The starting design is an antibody Fv, modelled against a mostly helical face of the transcription antitermination protein NusB from a Chloroflexota bacterium.

Target: MAGARRKARRIALEALFEAEFGQRTALATLERVLADEPDAATRDHARELVAAVVRQRDVIDARIELLAPRYAVVQLARIDRTLLRLALGELLHSPTTPARVAISEWVELARSYSGEPARRLLNGVLGRVVREAAGSAGIRPDEGHG

Starting design: VH: QVQLQQPGTDLVKPGASVKLSCKASGYTFTDYYMHWVKQRPGQGLEWIGNIFPGNGNTNQNEKFKNKATLTVDKSSSTAYMHLSSLTSEDSAVYYCAIEKNFSFYWGQGTTLTVSS VL: DIVMTQSQKFMSTSVGDRVSVTCKASQNLYVYVAWYQQKPGQSPKALIYSASNRHSGVPDRFTGSGSGTDFTLTISDVQSEDLTEYFCEQQMSKSATFGGGTKLEIK

This is the structural model for those sequences.
Amino acid sequence: MAGARRKARRIALEALFEAEFGQRTALATLERVLADEPDAATRDHARELVAAVVRQRDVIDARIELLAPRYAVVQLARIDRTLLRLALGELLHSPTTPARVAISEWVELARSYSGEPARRLLNGVLGRVVREAAGSAGIRPDEGHG
Amino acid sequence: QVQLQQPGTDLVKPGASVKLSCKASGYTFTDYYMHWVKQRPGQGLEWIGNIFPGNGNTNQNEKFKNKATLTVDKSSSTAYMHLSSLTSEDSAVYYCAIEKNFSFYWGQGTTLTVSS
Amino acid sequence: DIVMTQSQKFMSTSVGDRVSVTCKASQNLYVYVAWYQQKPGQSPKALIYSASNRHSGVPDRFTGSGSGTDFTLTISDVQSEDLTEYFCEQQMSKSATFGGGTKLEIK
């Protein structure tokens, strides 16, 4: 499970980053990469990650600009905004992974694919998202003692 | 629980305009696109367009570019679709919907009848 | 423009039967197809996403299959409440495009 999801995040990152430069849609690019992936869990998770970004791009970008106001999304390096979009997409729109696990995995990918400034950026943004989501989730936890 | 409340019916004359409403609850209104879909009797579903409530940006089916205008009121968590220059071809059920968990969650629809 | 075609407008079946509703796309959609059920006077209800994944609460007699351009919704052990209308939807593009629908009727 953990290995499949980690691999799926790398695949999603590479596919969505490639799609920034190509003529193909992000989903078409992902499916080309997945054609050689034998593990169903990896394929399914990669599809969920990319679809969350594709379908909710404006929501995700607006959240990035609110949480990292120093830079407009268009001013971020392409790899860094791809990392942020996928990480936020997983945290906000794909509920299957615990938030702390998802943050740890995306922060490490940011270090590996971009460097220490990207790691710090993702850690700060994702930490704030989790704190704000806990306080403003729209769910009525006072009914459930939680 | 996602809830999208739409008035059940509306009756209007040809040539008039109408503003259909969709009041959202049970989720964060600004986290999801609001979609509008048309269904004529005995026909399939036809996507009209969507709006992002956070900034008002829209994507629209070209067929409806000059027919429908999508807006939101964030303070009341309500989406609106304004339909202009109504004809009998506009008589249909109109749904609002959000996309969550890779499928649409639908309102109950407003049945619009354009009749003289 | 992606066109979704459900060539059978009506299909006759009986309670207890197995029936398959088909949907053909004008281009490769990989697995990005959803299926909806719509009862008379009601809004559509989601059944299947990504060709084969059943939504929570949907009975396991509903099965989605297919990829590319050909997609199938199969209902095993048809119940009387299943005798209603089914739509496919493509989810590859920003717009949603729906099939024309297939109505299951009692034989």

Numbering runs sequentially along each chain. Heavy-chain Glu99 and Asp31 form salt bridges with target Arg55 and Arg63, and heavy-chain Tyr33 hydrogen bonds to target Asp58. Light-chain Tyr30, Tyr32 and Met92 cover the target around Leu27 and Glu31. Every structure and outcome here is a prediction from a modelled interface, with nothing measured.

Problem: What happens when heavy-chain Tyr33 and light-chain Tyr32 both change to Phe?

Solution: The variant ranks far worse and cannot be placed reliably on the target. Phe keeps the ring but lacks the hydroxyl, so the hydrogen bonds to target Asp58 and Glu31, respectively, are the likely losses.

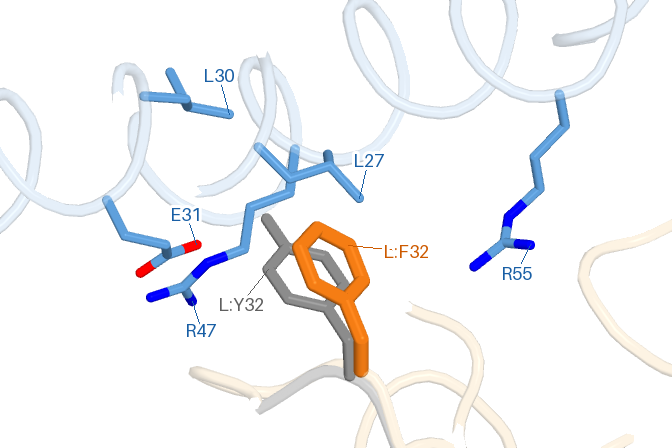
Light-chain Tyr32 to Phe, overlaid on the earlier pose near target Leu27 and Glu31, with the old side chain gray, the new one orange and target residues blue. Only one of the repeated predictions is pictured each time, with dashes for its possible hydrogen bonds; a bond that most other predictions lack is treated as absent in the text.

Problem: How do heavy-chain Asn57 to Lys and Glu99 to Ser fare?

Solution: Predicted binding is much weaker, with no dependable pose. Asn57 has no lasting target contact, whereas Glu99 pairs with target Arg55. Short, neutral Ser cannot form that salt bridge, though the Lys may also contribute.

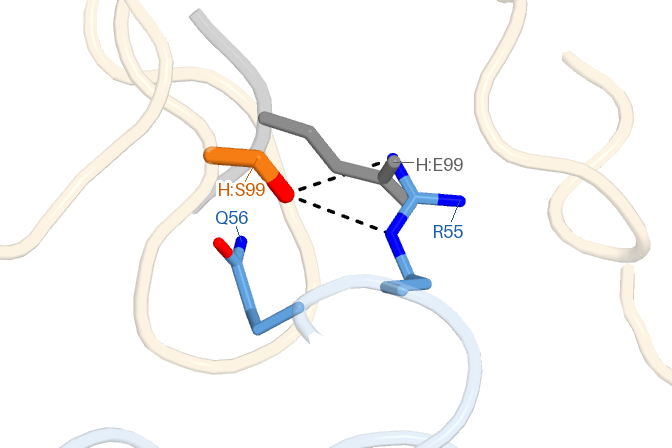
Heavy-chain Glu99 to Ser, with target Arg55 and Gln56.

Problem: What about heavy-chain Glu99 to Asn alone?

Solution: This is expected to hurt. Asn only grazes target Arg55 and Gln56. The salt bridge goes, as does the backbone hydrogen bond from light-chain Gln91 to Arg55, suggesting that Glu99 helps hold the arginine where both chains can reach it.

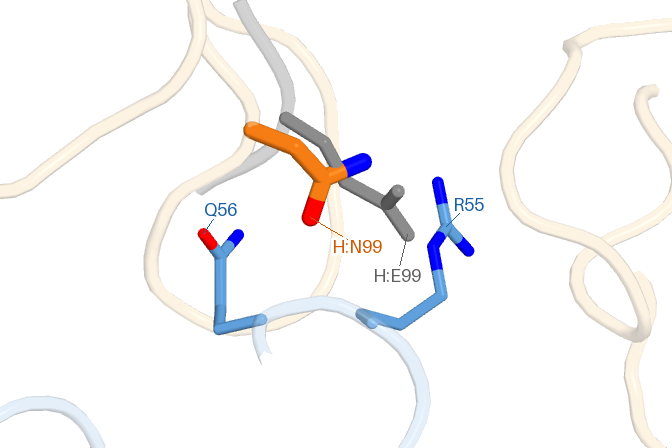
Heavy-chain Glu99 to Asn, with target Arg55 and Gln56.

Problem: What follows from heavy-chain Asn57 to Asp with light-chain Tyr32 to Leu?

Solution: The pair ranks far worse, leaving the pose uncertain. Leu has neither the ring that lies against target Leu27 and Arg47 nor the hydroxyl that bonds to Glu31. That is a plausible cause, but the added negative charge cannot be ruled out.

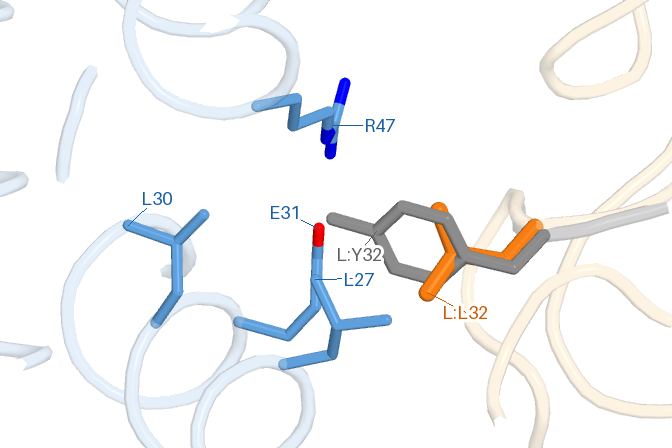
Light-chain Tyr32 to Leu, overlaid on the earlier pose near target Leu27, Glu31 and Arg47.

Problem: What do heavy-chain Lys100 to Trp and light-chain Met92 to Phe do?

Solution: The modelled interaction gets stronger, and this becomes the working design. Lys100 had no consistent partner, but Trp lays its broad ring against target His93 and the loop of Arg140, Pro141 and Asp142. Phe92 meets target Leu27, as Met did.

The pose shifts, bringing heavy-chain Val2, Tyr27 and Tyr32 onto Pro141, while light-chain Tyr32 leaves Arg47. The newly covered surface may explain the gain, although neither change is tested alone.

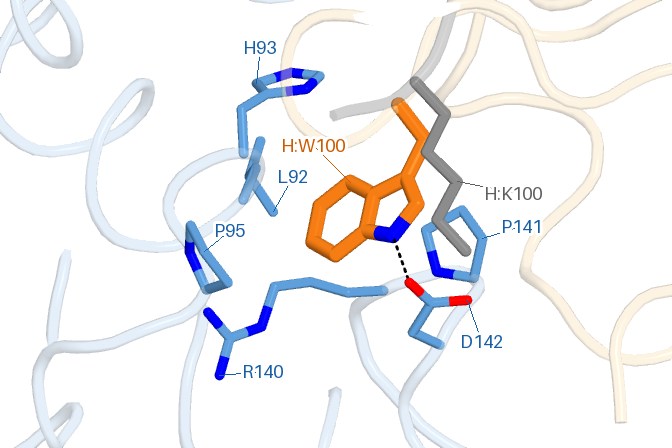
Heavy-chain Lys100 to Trp, with target His93, Arg140, Pro141 and Asp142.

Problem: What is the effect of heavy-chain Tyr32 to Phe and Ile98 to Val?

Solution: Together they are predicted to diminish binding. Tyr32 hydrogen bonds to the target backbone at Leu92 and Ile139 and touches His93, Arg140 and Pro141, but Phe retains only His93. The shorter Val loses Pro141, and heavy-chain Trp100 loses Asp142. Both changes appear to loosen the hold on this loop.

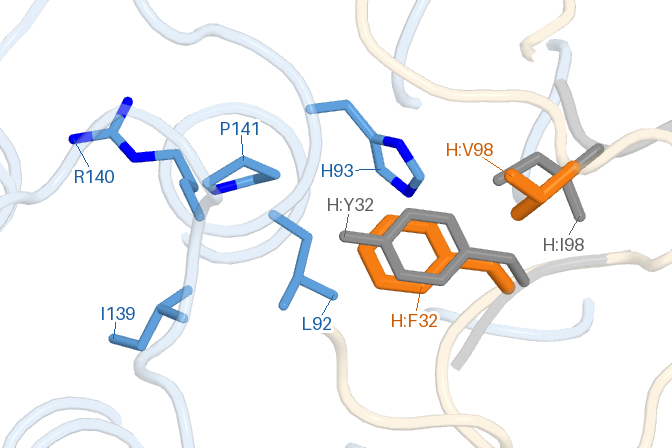
Heavy-chain Tyr32 to Phe and Ile98 to Val, with target Leu92, His93, Ile139 and Pro141.

Problem: How does light-chain Tyr30 to Ile compare?

Solution: It ranks far worse, and no convincing pose emerges. Tyr30 rests against target Ala28 and Glu31, and a compact, branched side chain probably covers that helix surface less well than a flat ring.

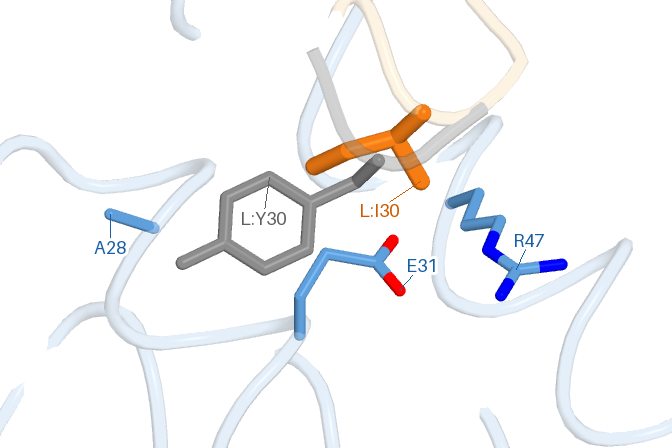
Light-chain Tyr30 to Ile, with target Ala28 and Glu31.

Problem: How do heavy-chain Tyr33 to Phe and light-chain Tyr32 to Phe behave in the current working design?

Solution: Predicted binding is again much weaker, without a trustworthy pose. The tyrosines still hydrogen bond to target Asp58 and Glu31 in the working design, and its added contacts apparently cannot make up for removing both hydroxyls.

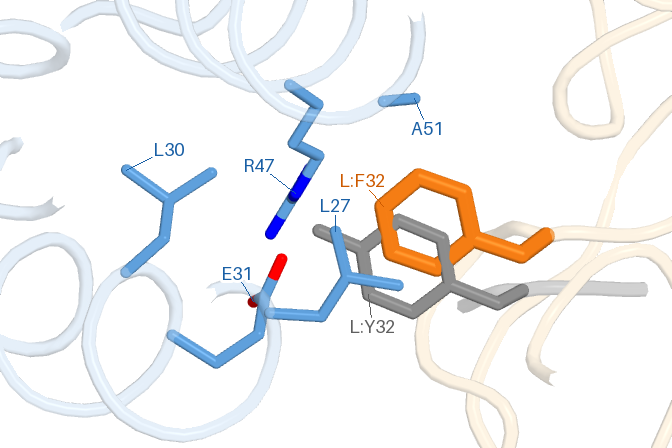
Light-chain Tyr32 to Phe, with target Leu27, Glu31 and Arg47.

Problem: And heavy-chain Tyr33 to Phe by itself?

Solution: It ranks worse, though less severely than the pair. Phe stays against target Gln56 but loses Val59 and the hydrogen bond to Asp58, while heavy-chain Val2 picks up Asp142. This isolates the value of the Tyr33 hydroxyl and implies that the light-chain change adds to the pair's larger loss.

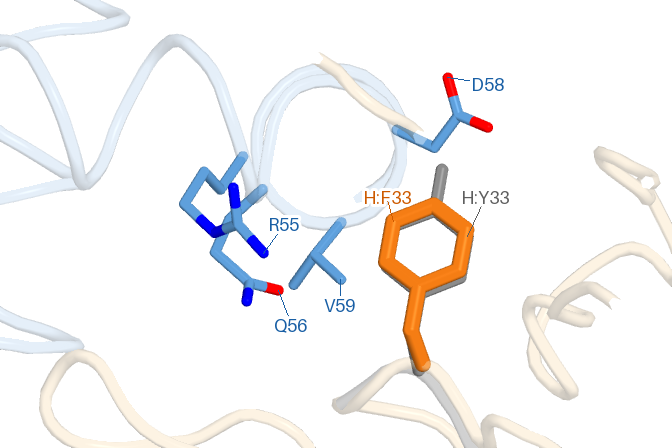
Heavy-chain Tyr33 to Phe, with target Gln56, Asp58 and Val59.

Problem: What comes of heavy-chain Glu99 to Ile and Phe102 to Trp?

Solution: The modelled interaction gets much weaker, and its geometry is unresolved. Ile offers target Arg55 no countercharge. Trp may also be too bulky where Phe102 meets target Glu48 and Ala51, but this trial cannot separate the effects.

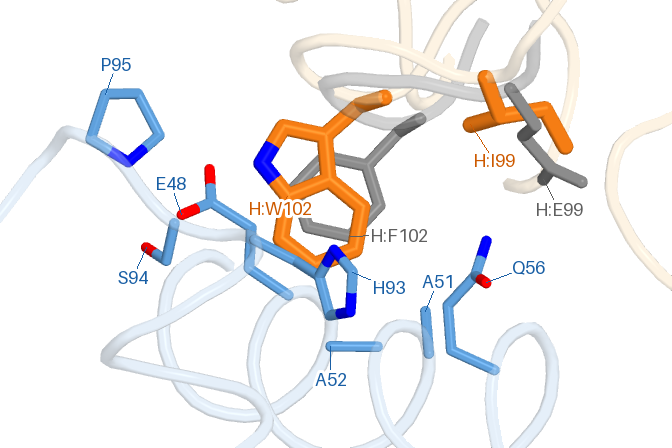
Heavy-chain Phe102 to Trp and Glu99 to Ile, with target Glu48, Ala51 and Gln56.

Problem: What if heavy-chain Glu99 changes to Lys and light-chain Gln91 to Trp?

Solution: This is expected to hurt greatly, and the binder finds no reliable placement. Both original residues contact target Arg55. Lys probably repels the arginine, and a large Trp could crowd it.

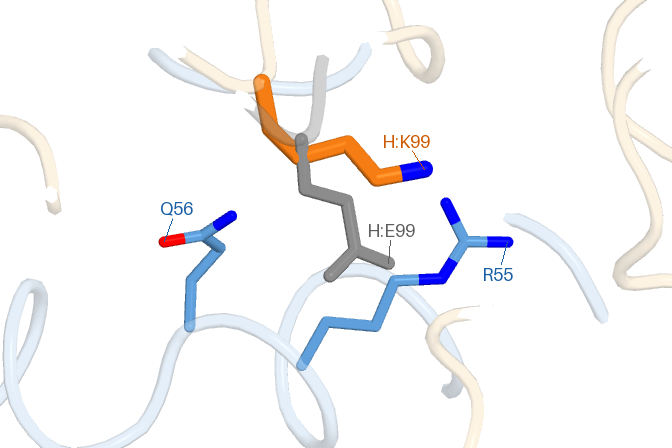
Heavy-chain Glu99 to Lys, with target Arg55 and Gln56.

Problem: Where do light-chain Asn53 to Lys and Ser93 to Asn lead?

Solution: They are predicted to boost binding, and both enter the working design. Asn53 only brushes target Asp44, whereas the longer, positive Lys forms a salt bridge with it. Position 93 keeps its backbone hydrogen bond to target Arg55.

Elsewhere, heavy-chain Tyr33, Asn55 and Asn57 gain contacts with target Asp58, while heavy-chain Tyr27 leaves Pro141 and light-chain Gln91 loses its bond to Arg55. The salt bridge is an appealing explanation, but it is not isolated.

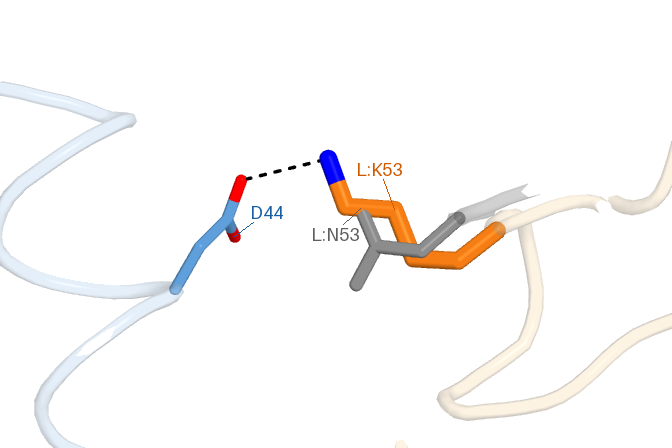
Light-chain Asn53 to Lys, with target Asp44.

Problem: What does heavy-chain Glu99 to Gln do?

Solution: Predicted binding is weaker. Gln still lies against target Arg55, but the salt bridge disappears, along with the backbone bond from light-chain Asn93 to that arginine. Since Gln nearly matches Glu in shape, charge seems to be what counts.

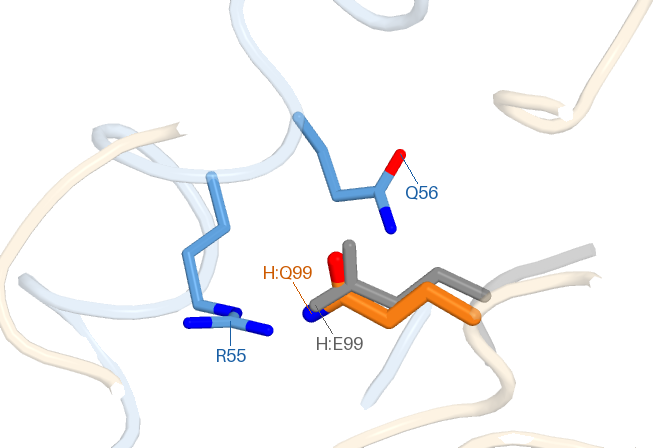
Heavy-chain Glu99 to Gln, with target Arg55 and Gln56.

Problem: How does heavy-chain Phe52 to Val turn out?

Solution: It ranks better and is carried forward. Val keeps target Asp58 and Val59 but gives up Ala62. Heavy-chain Asp31 and Tyr32 gain contacts around target Leu92 and His93, while heavy-chain Asn55 and Asn57 lose their bonds to Asp58 and Trp100 leaves Arg140. A smaller side chain may let the heavy chain settle more comfortably, though these mixed contacts do not clearly explain the gain.

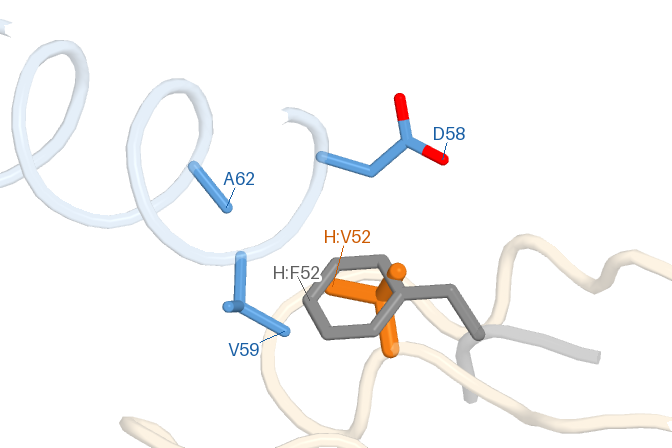
Heavy-chain Phe52 to Val, with target Asp58, Val59 and Ala62.

Problem: What results from light-chain Phe92 to His and Ser95 to Asp?

Solution: The variant ranks about the same, so the working design stays. His only skims target Leu27 and Arg55, and Asp loses the backbone bond that Ser95 makes to Arg55. Light-chain Gln91 regains its own bond there, but light-chain Glu89 loses a salt bridge to Arg55 and heavy-chain Asn59 a hydrogen bond to Asp58. The contacts do not show why these losses cost so little.

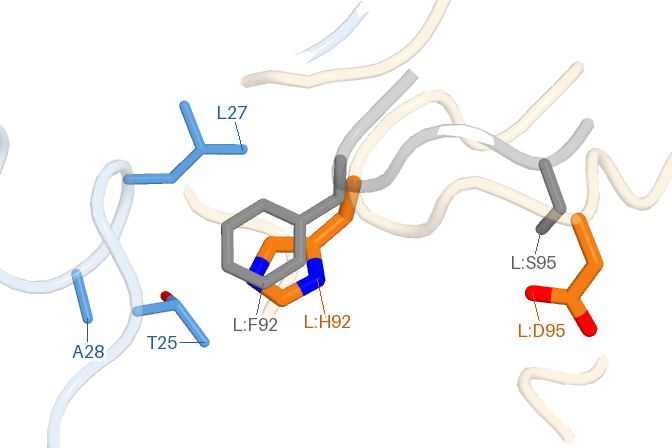
Light-chain Phe92 to His and Ser95 to Asp, with target Thr25, Leu27 and Ala28.

Problem: How do light-chain Tyr30 to Ile and Asn93 to Trp perform together?

Solution: The modelled interaction gets weaker. Ile keeps target Glu31 but loses Ala28, while Trp preserves the backbone bond to Arg55. Nearby, light-chain Val31 leaves Arg47, and light-chain Tyr32 trades Glu31, hydrogen bond included, for Ala51. Heavy-chain Glu99 gains a bond to Gln56. Given its earlier result alone, Ile30 is the likelier cause.

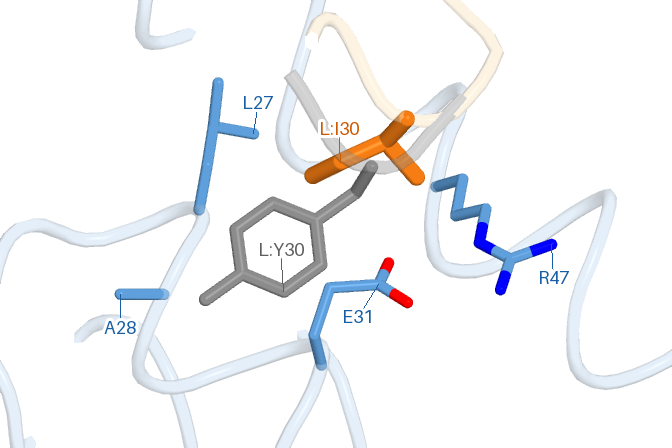
Light-chain Tyr30 to Ile, with target Ala28, Glu31 and Arg47.

The best design overall carries heavy-chain Phe52 to Val and Lys100 to Trp, plus light-chain Asn53 to Lys, Met92 to Phe and Ser93 to Asn. It ranks far better than the start, and its interface is predicted with confidence.

Final design: VH: QVQLQQPGTDLVKPGASVKLSCKASGYTFTDYYMHWVKQRPGQGLEWIGNIVPGNGNTNQNEKFKNKATLTVDKSSSTAYMHLSSLTSEDSAVYYCAIEWNFSFYWGQGTTLTVSS VL: DIVMTQSQKFMSTSVGDRVSVTCKASQNLYVYVAWYQQKPGQSPKALIYSASKRHSGVPDRFTGSGSGTDFTLTISDVQSEDLTEYFCEQQFNKSATFGGGTKLEIK

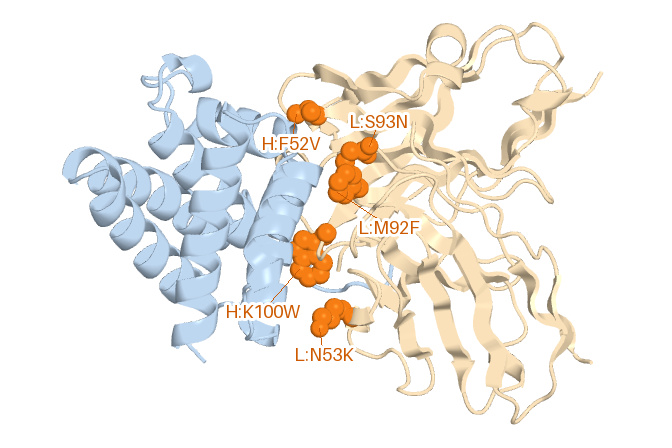
The whole final complex, with the target pale blue, the binder pale orange and side chains that differ from the start as orange spheres.

The predictions favor a negative charge at heavy-chain 99 facing target Arg55, which light-chain Glu89 and backbone groups at light-chain 93 and 95 also engage. They favor tyrosines at heavy-chain 33 and light-chain 32, whose hydroxyls meet target Asp58 and Glu31, a ring at light-chain 30 against Ala28, and a small hydrophobic residue at heavy-chain 52 beside Val59.

Support from paired changes is less direct. It points to heavy-chain Tyr32, Ile98 and Trp100 around target Pro141, and to a positive charge at light-chain 53 opposite Asp44. The changes to avoid, according to the predictions, are neutralizing or reversing the charge of heavy-chain Glu99, stripping the interface tyrosines of their hydroxyls, and swapping light-chain Tyr30 for Ile.